# Changing a minibinder against a bacterial DUF2188 protein

The target was a DUF2188 domain-containing protein from bacteria.

Target sequence: MGKNQWVSPRDDKWAVHGEGNSKDTKIFDKKSDAVEYGKNISKNQQSEFIVQKKNGQIQSKDSFGNDPLPPRDTEH

Starting binder sequence: SSETLRFTAILKTKRRALDIIGTLNTKKGPLEYGAFAEVDKNDRKDFAFTLSDPRNGDTLDIVALVGKRRVPLATVTLRLPKDFQ

Backbone model:
């Protein structure tokens, strides 16, 4: 399972970064392009994909990897 | 109208970079925020959350994402001025 991927706000743009990496992988003007790019990385690496809102709040978390734990109770 | 509060903190660690999750526990349920702490040359990491409409007594649970684990860092109880409520 590879590193989880994040779509995070950067001023008026959007970054894709690997969890724990010190540098953004790529910067996009449109959130939709960042989401498409980051989602494909997570699918290929079978990792989680996290998308943030402009204010930093987490909007969604999608799992594309093998998760041996049962579904979290926080999935409401 | 809604208000925001900037919560900032410093973390000392030997890791180069960390993704940090803050969970604000509100009366309407938890709100999760993501932050990124990048090591400077003094092994110090700054991170911040911009919290939406926090209330006095809300708690903020802070964890670091380390590999596949969530490592608890702190829980903070917000003490806000009465006018903020």
């Amino acid at each position: 399972m590879g590193k989880n991927q994040w779509v995070s706000p950067r001023d008026d743009k959007w970054a894709v970064h690997g969890e724990g990496n010190s540098k953004d992988t790529k910067i996009f003007d449109k959130k939709s392009d960042a989401v498409e790019y980051g989602k494909n990385i997570s699918k290929n690496q079978q990792s989680e994909f996290i998308v943030q809102k402009k204010n930093g709040q987490i909007q969604s978390k999608d799992s594309f990897g093998n998760d041996p734990l049962p579904p979290r109770d926080t999935e409401h | 109208s809604s208000e925001t509060l900037r919560f900032t903190a410093i973390l000392k660690t030997k890791r180069r970079a960390l993704d940090i999750i803050g969970t604000l526990n509100t009366k309407k349920g938890p709100l999760e925020y993501g932050a990124f702490a990048e090591v400077d040359k003094n092994d110090r990491k700054d991170f911040a959350f911009t919290l939406s409409d926090p209330r006095n007594g809300d708690t903020l649970d802070i964890v670091a994402l380390v590999g596949k684990r969530r490592v608890p860092l702190a829980t903070v109880t917000l003490r806000l001025p009465k006018d903020f409520q």

All structures and effects were computed rather than measured, with each outcome drawn from a comparison of predicted interfaces.

## 1. Y33K

Y33K, in the binder's third strand, was expected to give a far weaker binder than the starting design. Y33 had rested against target Q57, whereas the lysine variant could not be placed reliably on the target. A flexible, charged chain was probably a poor substitute for the flat ring.

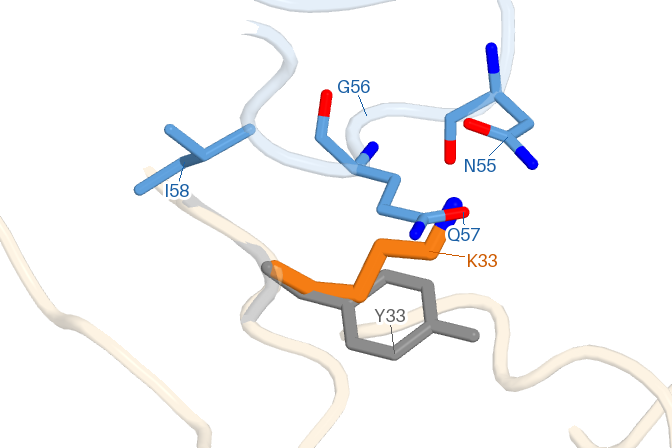
Y33K laid onto the earlier design's pose, with the old side chain gray, the new one orange and target N55, G56, Q57 and I58 blue. Throughout, dashed lines are the polar contacts of just the one model drawn; the description keeps to bonds found in a majority of the models.

## 2. G34T

The neighboring change G34T also made a much weaker predicted binder. The glycine backbone had formed hydrogen bonds with target Q52 and the backbone of target G56, and with threonine no dependable complex emerged. Such a close approach may leave no room for a branched side chain.

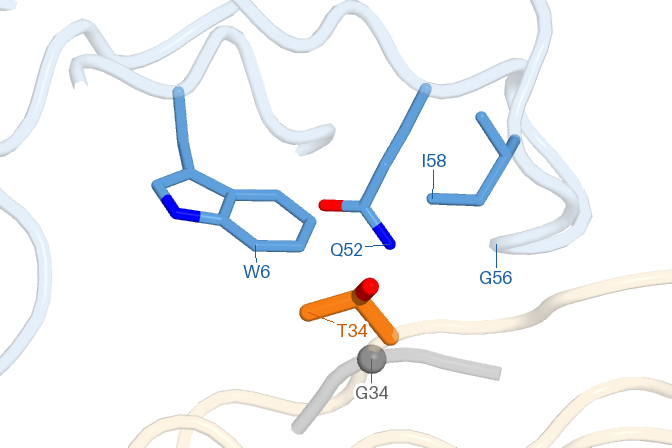
G34T with target W6, Q52, G56 and I58.

## 3. Y33R

With Y33R, the binder was expected to be far weaker, so the starting design stayed in place. Arginine replaced the ring lying against target Q57 and left the binding mode uncertain. Its flat, charged tip apparently served no better than lysine's amine.

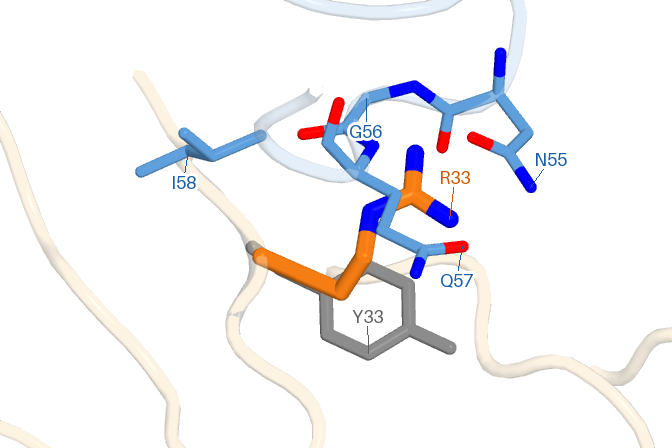
Y33R laid onto the earlier design's pose, beside target N55, G56, Q57 and I58.

## 4. D19E

D19E, in the second strand, was expected to yield a stronger binder and became the best design so far. Like aspartate, the longer glutamate touched target W6 and E19 and hydrogen-bonded to the backbone of target G20. It gave up a hydrogen bond to target H17, while binder F36 lost contact with target N21. These losses did not explain the gain, but they suggested that the H17 bond was dispensable.

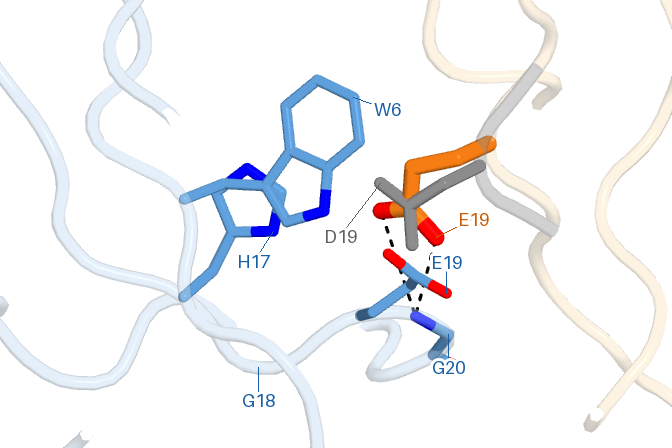
Binder change D19E with target W6, H17, E19 and G20.

## 5. S52D

The fourth-strand variant S52D was expected to bind about as well as the best design so far and was not kept. Serine had only grazed target N55, whereas aspartate hydrogen-bonded to it, and binder F36 regained target N21. The new bond may merely have repaid the cost of taking water away from a charged group.

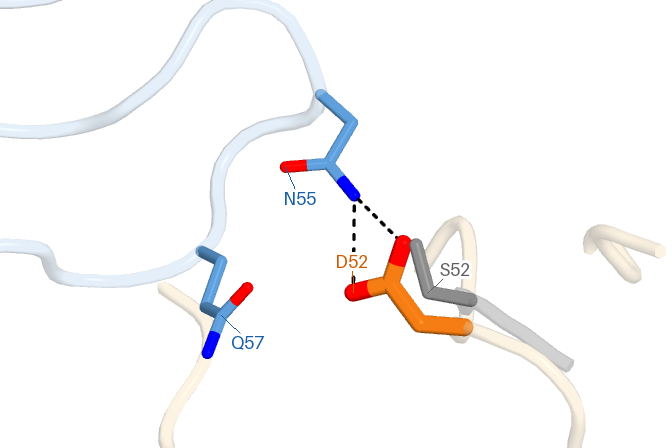
S52D with target N55 and Q57.

## 6. E32P

A far weaker binder was predicted for E32P, in the third strand. Proline preserved the packing and backbone hydrogen bond with target I58, and binder Y33 gained contact with target G56, but the salt bridge to target K61 disappeared. Losing that charge pair was a likely cause, although proline's restricted backbone may also have strained the strand.

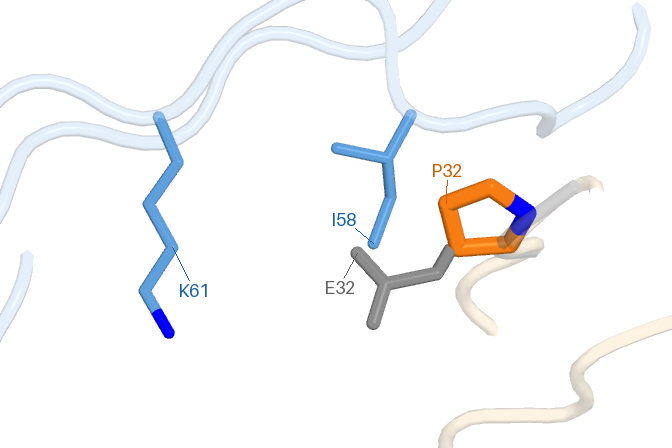
E32P with target I58 and K61.

## 7. I21R

I21R, in the second strand, was expected to be a much weaker binder. Isoleucine had leaned on target W6, and the arginine variant had no convincing placement. A compact, nonpolar side chain probably fitted against this tryptophan better than a long, charged one.

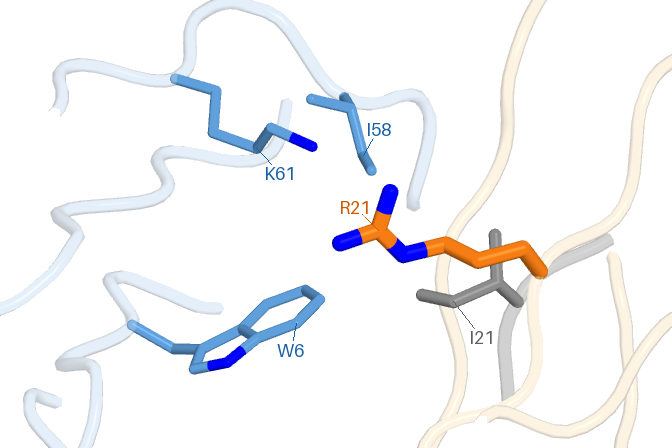
I21R with target W6, I58 and K61.

## 8. E19A

Shortening the binder's glutamate with E19A produced a stronger predicted binder, which was carried forward. Alanine still touched target E19 but lost target W6 and the hydrogen bond to the target's G20 backbone. Meanwhile, binder F36 settled against target W6, H17 and Q52. The smaller residue plausibly let that ring sit more snugly, showing how a change can act through another side chain.

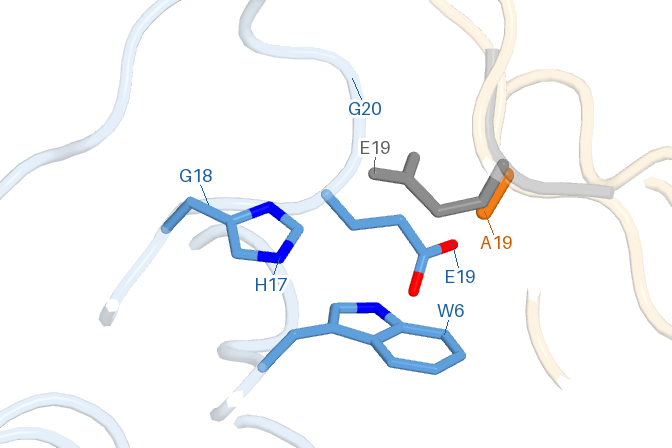
Binder change E19A with target W6, H17, E19 and G20.

## 9. L31F

L31F, in the third strand, left expected binding essentially unchanged and was set aside. Phenylalanine lay against target Q57, which leucine had only brushed. Since binder Y33 already covered that glutamine, another ring may have had little to add.

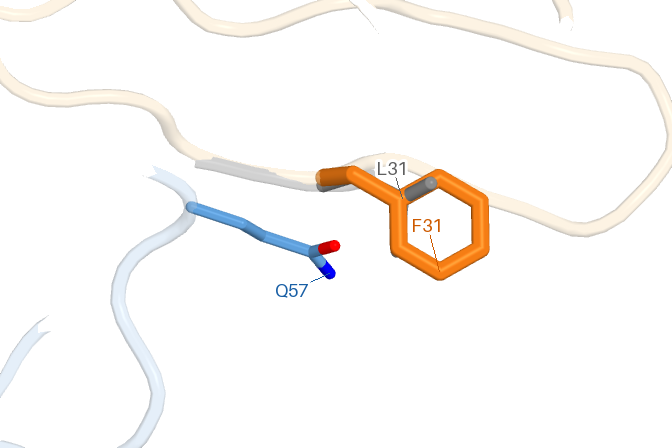
L31F with target Q57.

## 10. F36H

The third-strand variant F36H was expected to be a weaker binder than the best design so far. Histidine exchanged phenylalanine's packing against target W6, H17 and Q52 for a hydrogen bond to the backbone of target N21. Binder S52 also gained a hydrogen bond to target N55, but these polar links apparently could not make up for the lost packing.

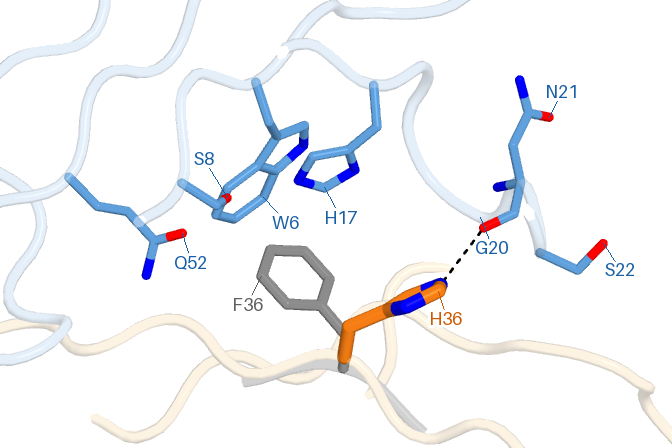
F36H with target W6, H17, N21 and Q52.

## 11. F36M

F36M was predicted to make the binder far weaker. Methionine only skimmed target N21 and reproduced none of the ring's contacts with target W6, H17 and Q52. Being hydrophobic thus seemed insufficient here, and phenylalanine's rigid, flat shape probably mattered too.

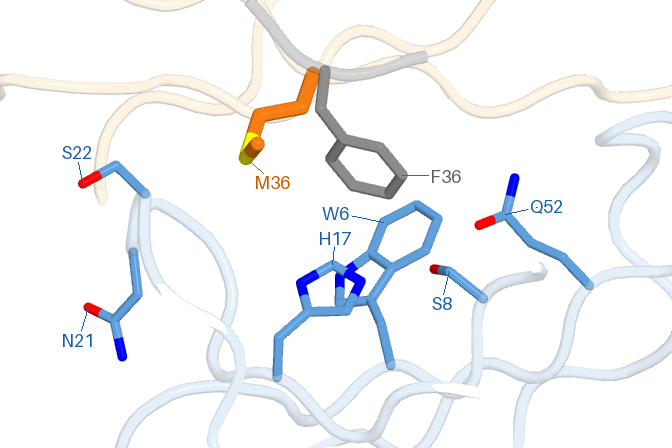
F36M with target W6, H17, N21 and Q52.

## 12. Y33E

Y33E was expected to give a much weaker binder. Once glutamate replaced the ring on target Q57, the complex could not be modelled with confidence. Both charges had now fared badly here, pointing to the loss of tyrosine more than to the sign of the charge.

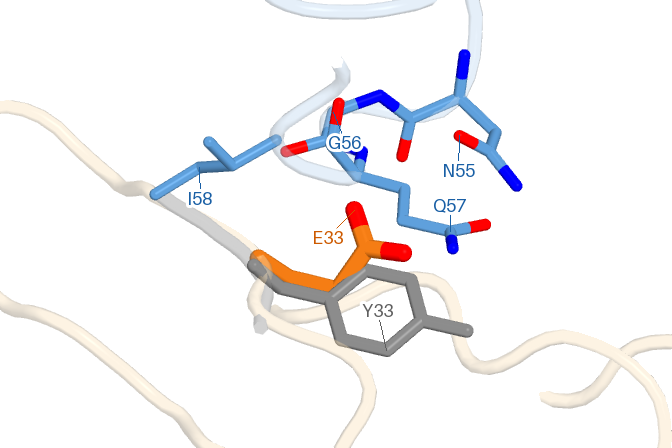
Y33E laid onto the earlier design's pose, beside target N55, G56, Q57 and I58.

## 13. E38N

E38N, further along the third strand, was expected to be neither a stronger nor a weaker binder, and E38 was retained. Both side chains made only glancing contact with target S22, suggesting that length and charge counted for little here.

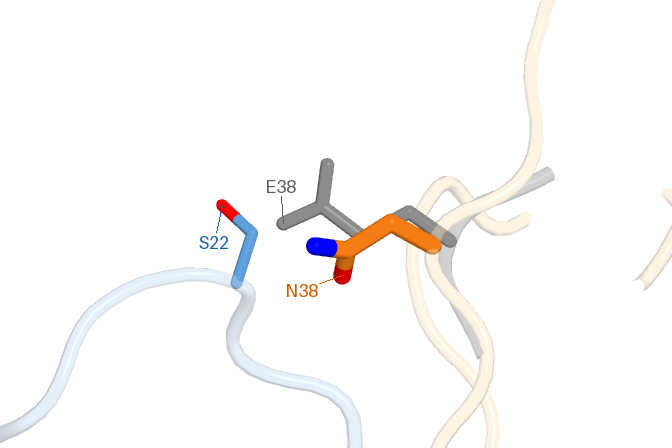
E38N with target S22.

## 14. K45R

With K45R, in the fourth strand, the binder was expected to be stronger, and this variant became the best design so far. Neither lysine nor arginine made a consistent contact with the target, so the contacts did not explain the improvement.

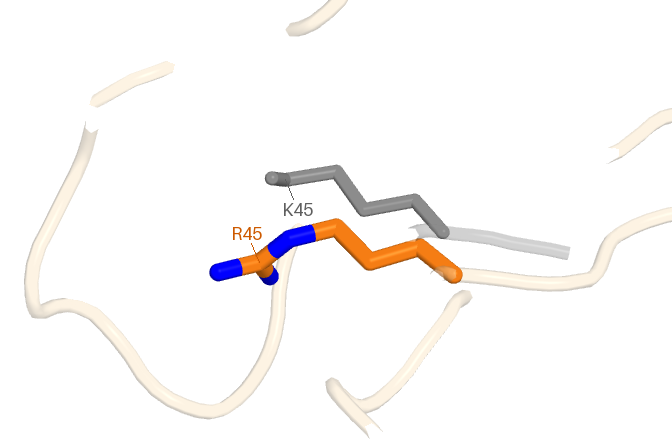
K45R, with no target residue near enough to be drawn.

## 15. Y33R

Y33R, now made in the design carrying A19 and R45, again gave a far weaker predicted binder. Tyrosine's contact with target Q57 gave way to an uncertain binding mode. The intervening changes had apparently not eased the dependence on this residue.

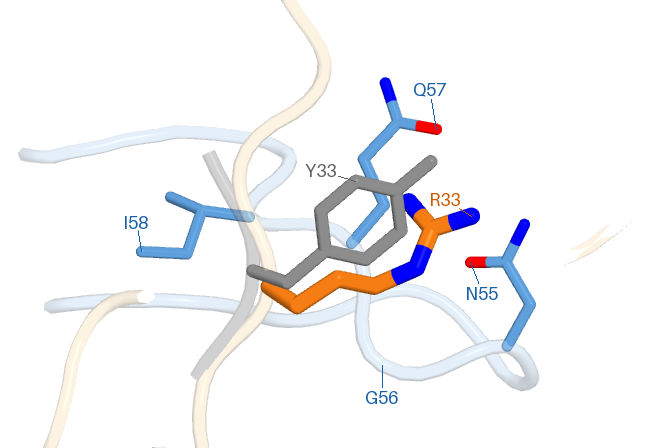
Y33R with target N55, G56, Q57 and I58.

## 16. I21Y

The I21Y variant was expected to be a far weaker binder. Tyrosine kept the contact with target W6 and also reached target I58, but binder R70 came close to the similarly positive target K61. Repulsion or crowding by the larger ring may have outweighed the extra packing. Together with I21R, this suggested a position with limited room.

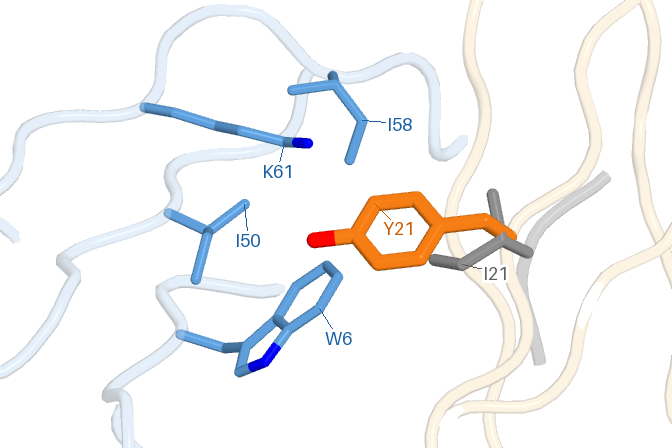
I21Y with target W6, I50, I58 and K61.

## 17. Y33S

A much weaker binder was also expected from Y33S. No reliable arrangement on the target was found, and serine was probably too short to cover target Q57 as tyrosine had. A hydroxyl without the ring did not appear to be enough.

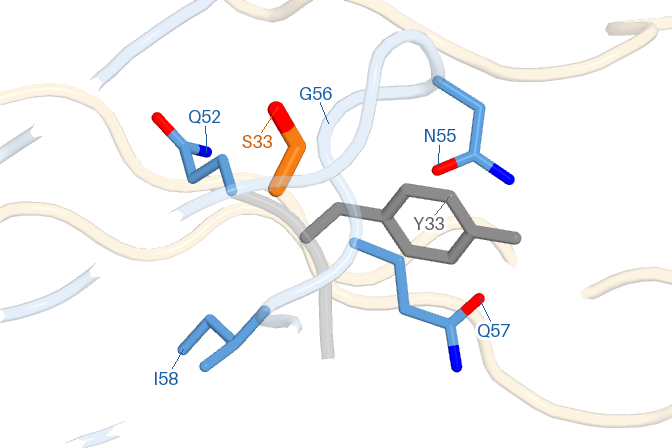
Y33S with target Q52, N55, G56, Q57 and I58.

## 18. Y33F

Y33F was expected to be a weaker binder and was not adopted. Phenylalanine still lay against target Q57, and binder S52 gained a hydrogen bond to target N55. The decline implied some role for tyrosine's hydroxyl, although the contacts did not reveal what it was.

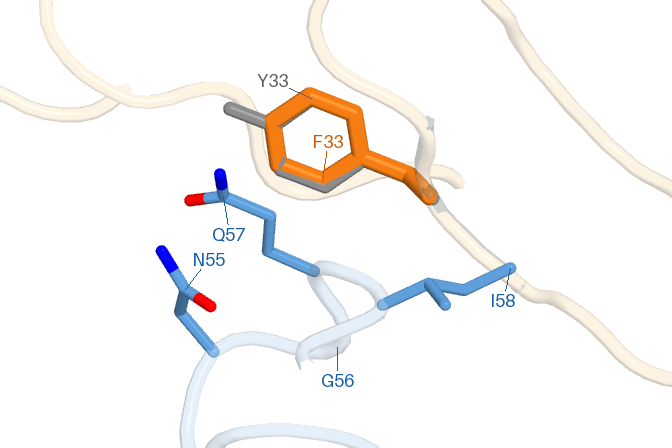
Y33F with target N55, G56, Q57 and I58.

## 19. Y33L

Y33L likewise made a weaker predicted binder, so tyrosine stayed. Leucine maintained the contact with target Q57 and, like phenylalanine, cost less than the charged residues or serine had. Nonpolar bulk seemed to preserve the binding mode without fully replacing tyrosine.

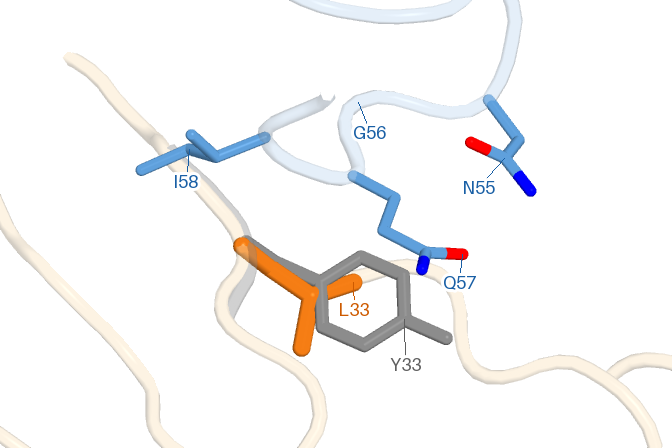
Y33L with target N55, G56, Q57 and I58.

## What this target wants from a binder

The best design overall carried D19A, reached by way of glutamate, and K45R. It was expected to be a far stronger binder than the starting design, and its interface was predicted with confidence.

Final binder sequence: SSETLRFTAILKTKRRALAIIGTLNTKKGPLEYGAFAEVDKNDRRDFAFTLSDPRNGDTLDIVALVGKRRVPLATVTLRLPKDFQ

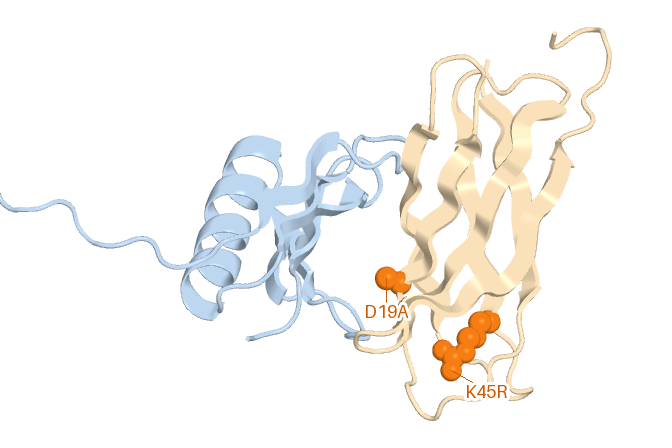
The final complex, with the target pale blue, the binder pale orange and the side chains changed by D19A and K45R as orange spheres.

The predictions favor an interface built on the binder's third strand, with backbone hydrogen bonds from E32 to target I58 and from G34 to target G56 and Q52. Along that strand, they prefer glutamate at 32 to pair with target K61, tyrosine at 33 against target Q57, glycine at 34 for a close approach, and phenylalanine at 36 against target W6, H17 and Q52.

In the second strand, they favor a compact isoleucine at 21 against target W6 and a small alanine at 19, which may leave room for binder F36. Arginine is preferred at 45 for reasons the contacts leave open. Binder E38 touched and hydrogen-bonded to target S22 in the final model, though replacing it earlier had made little difference.

The predictions argue against proline at 32, charged or small residues at 33, added bulk at 34, histidine or methionine at 36, and larger side chains at 21. Extra contacts from positions 31 and 52 brought no expected gain, so the models favor a close fit at the central positions over simply touching more of the target.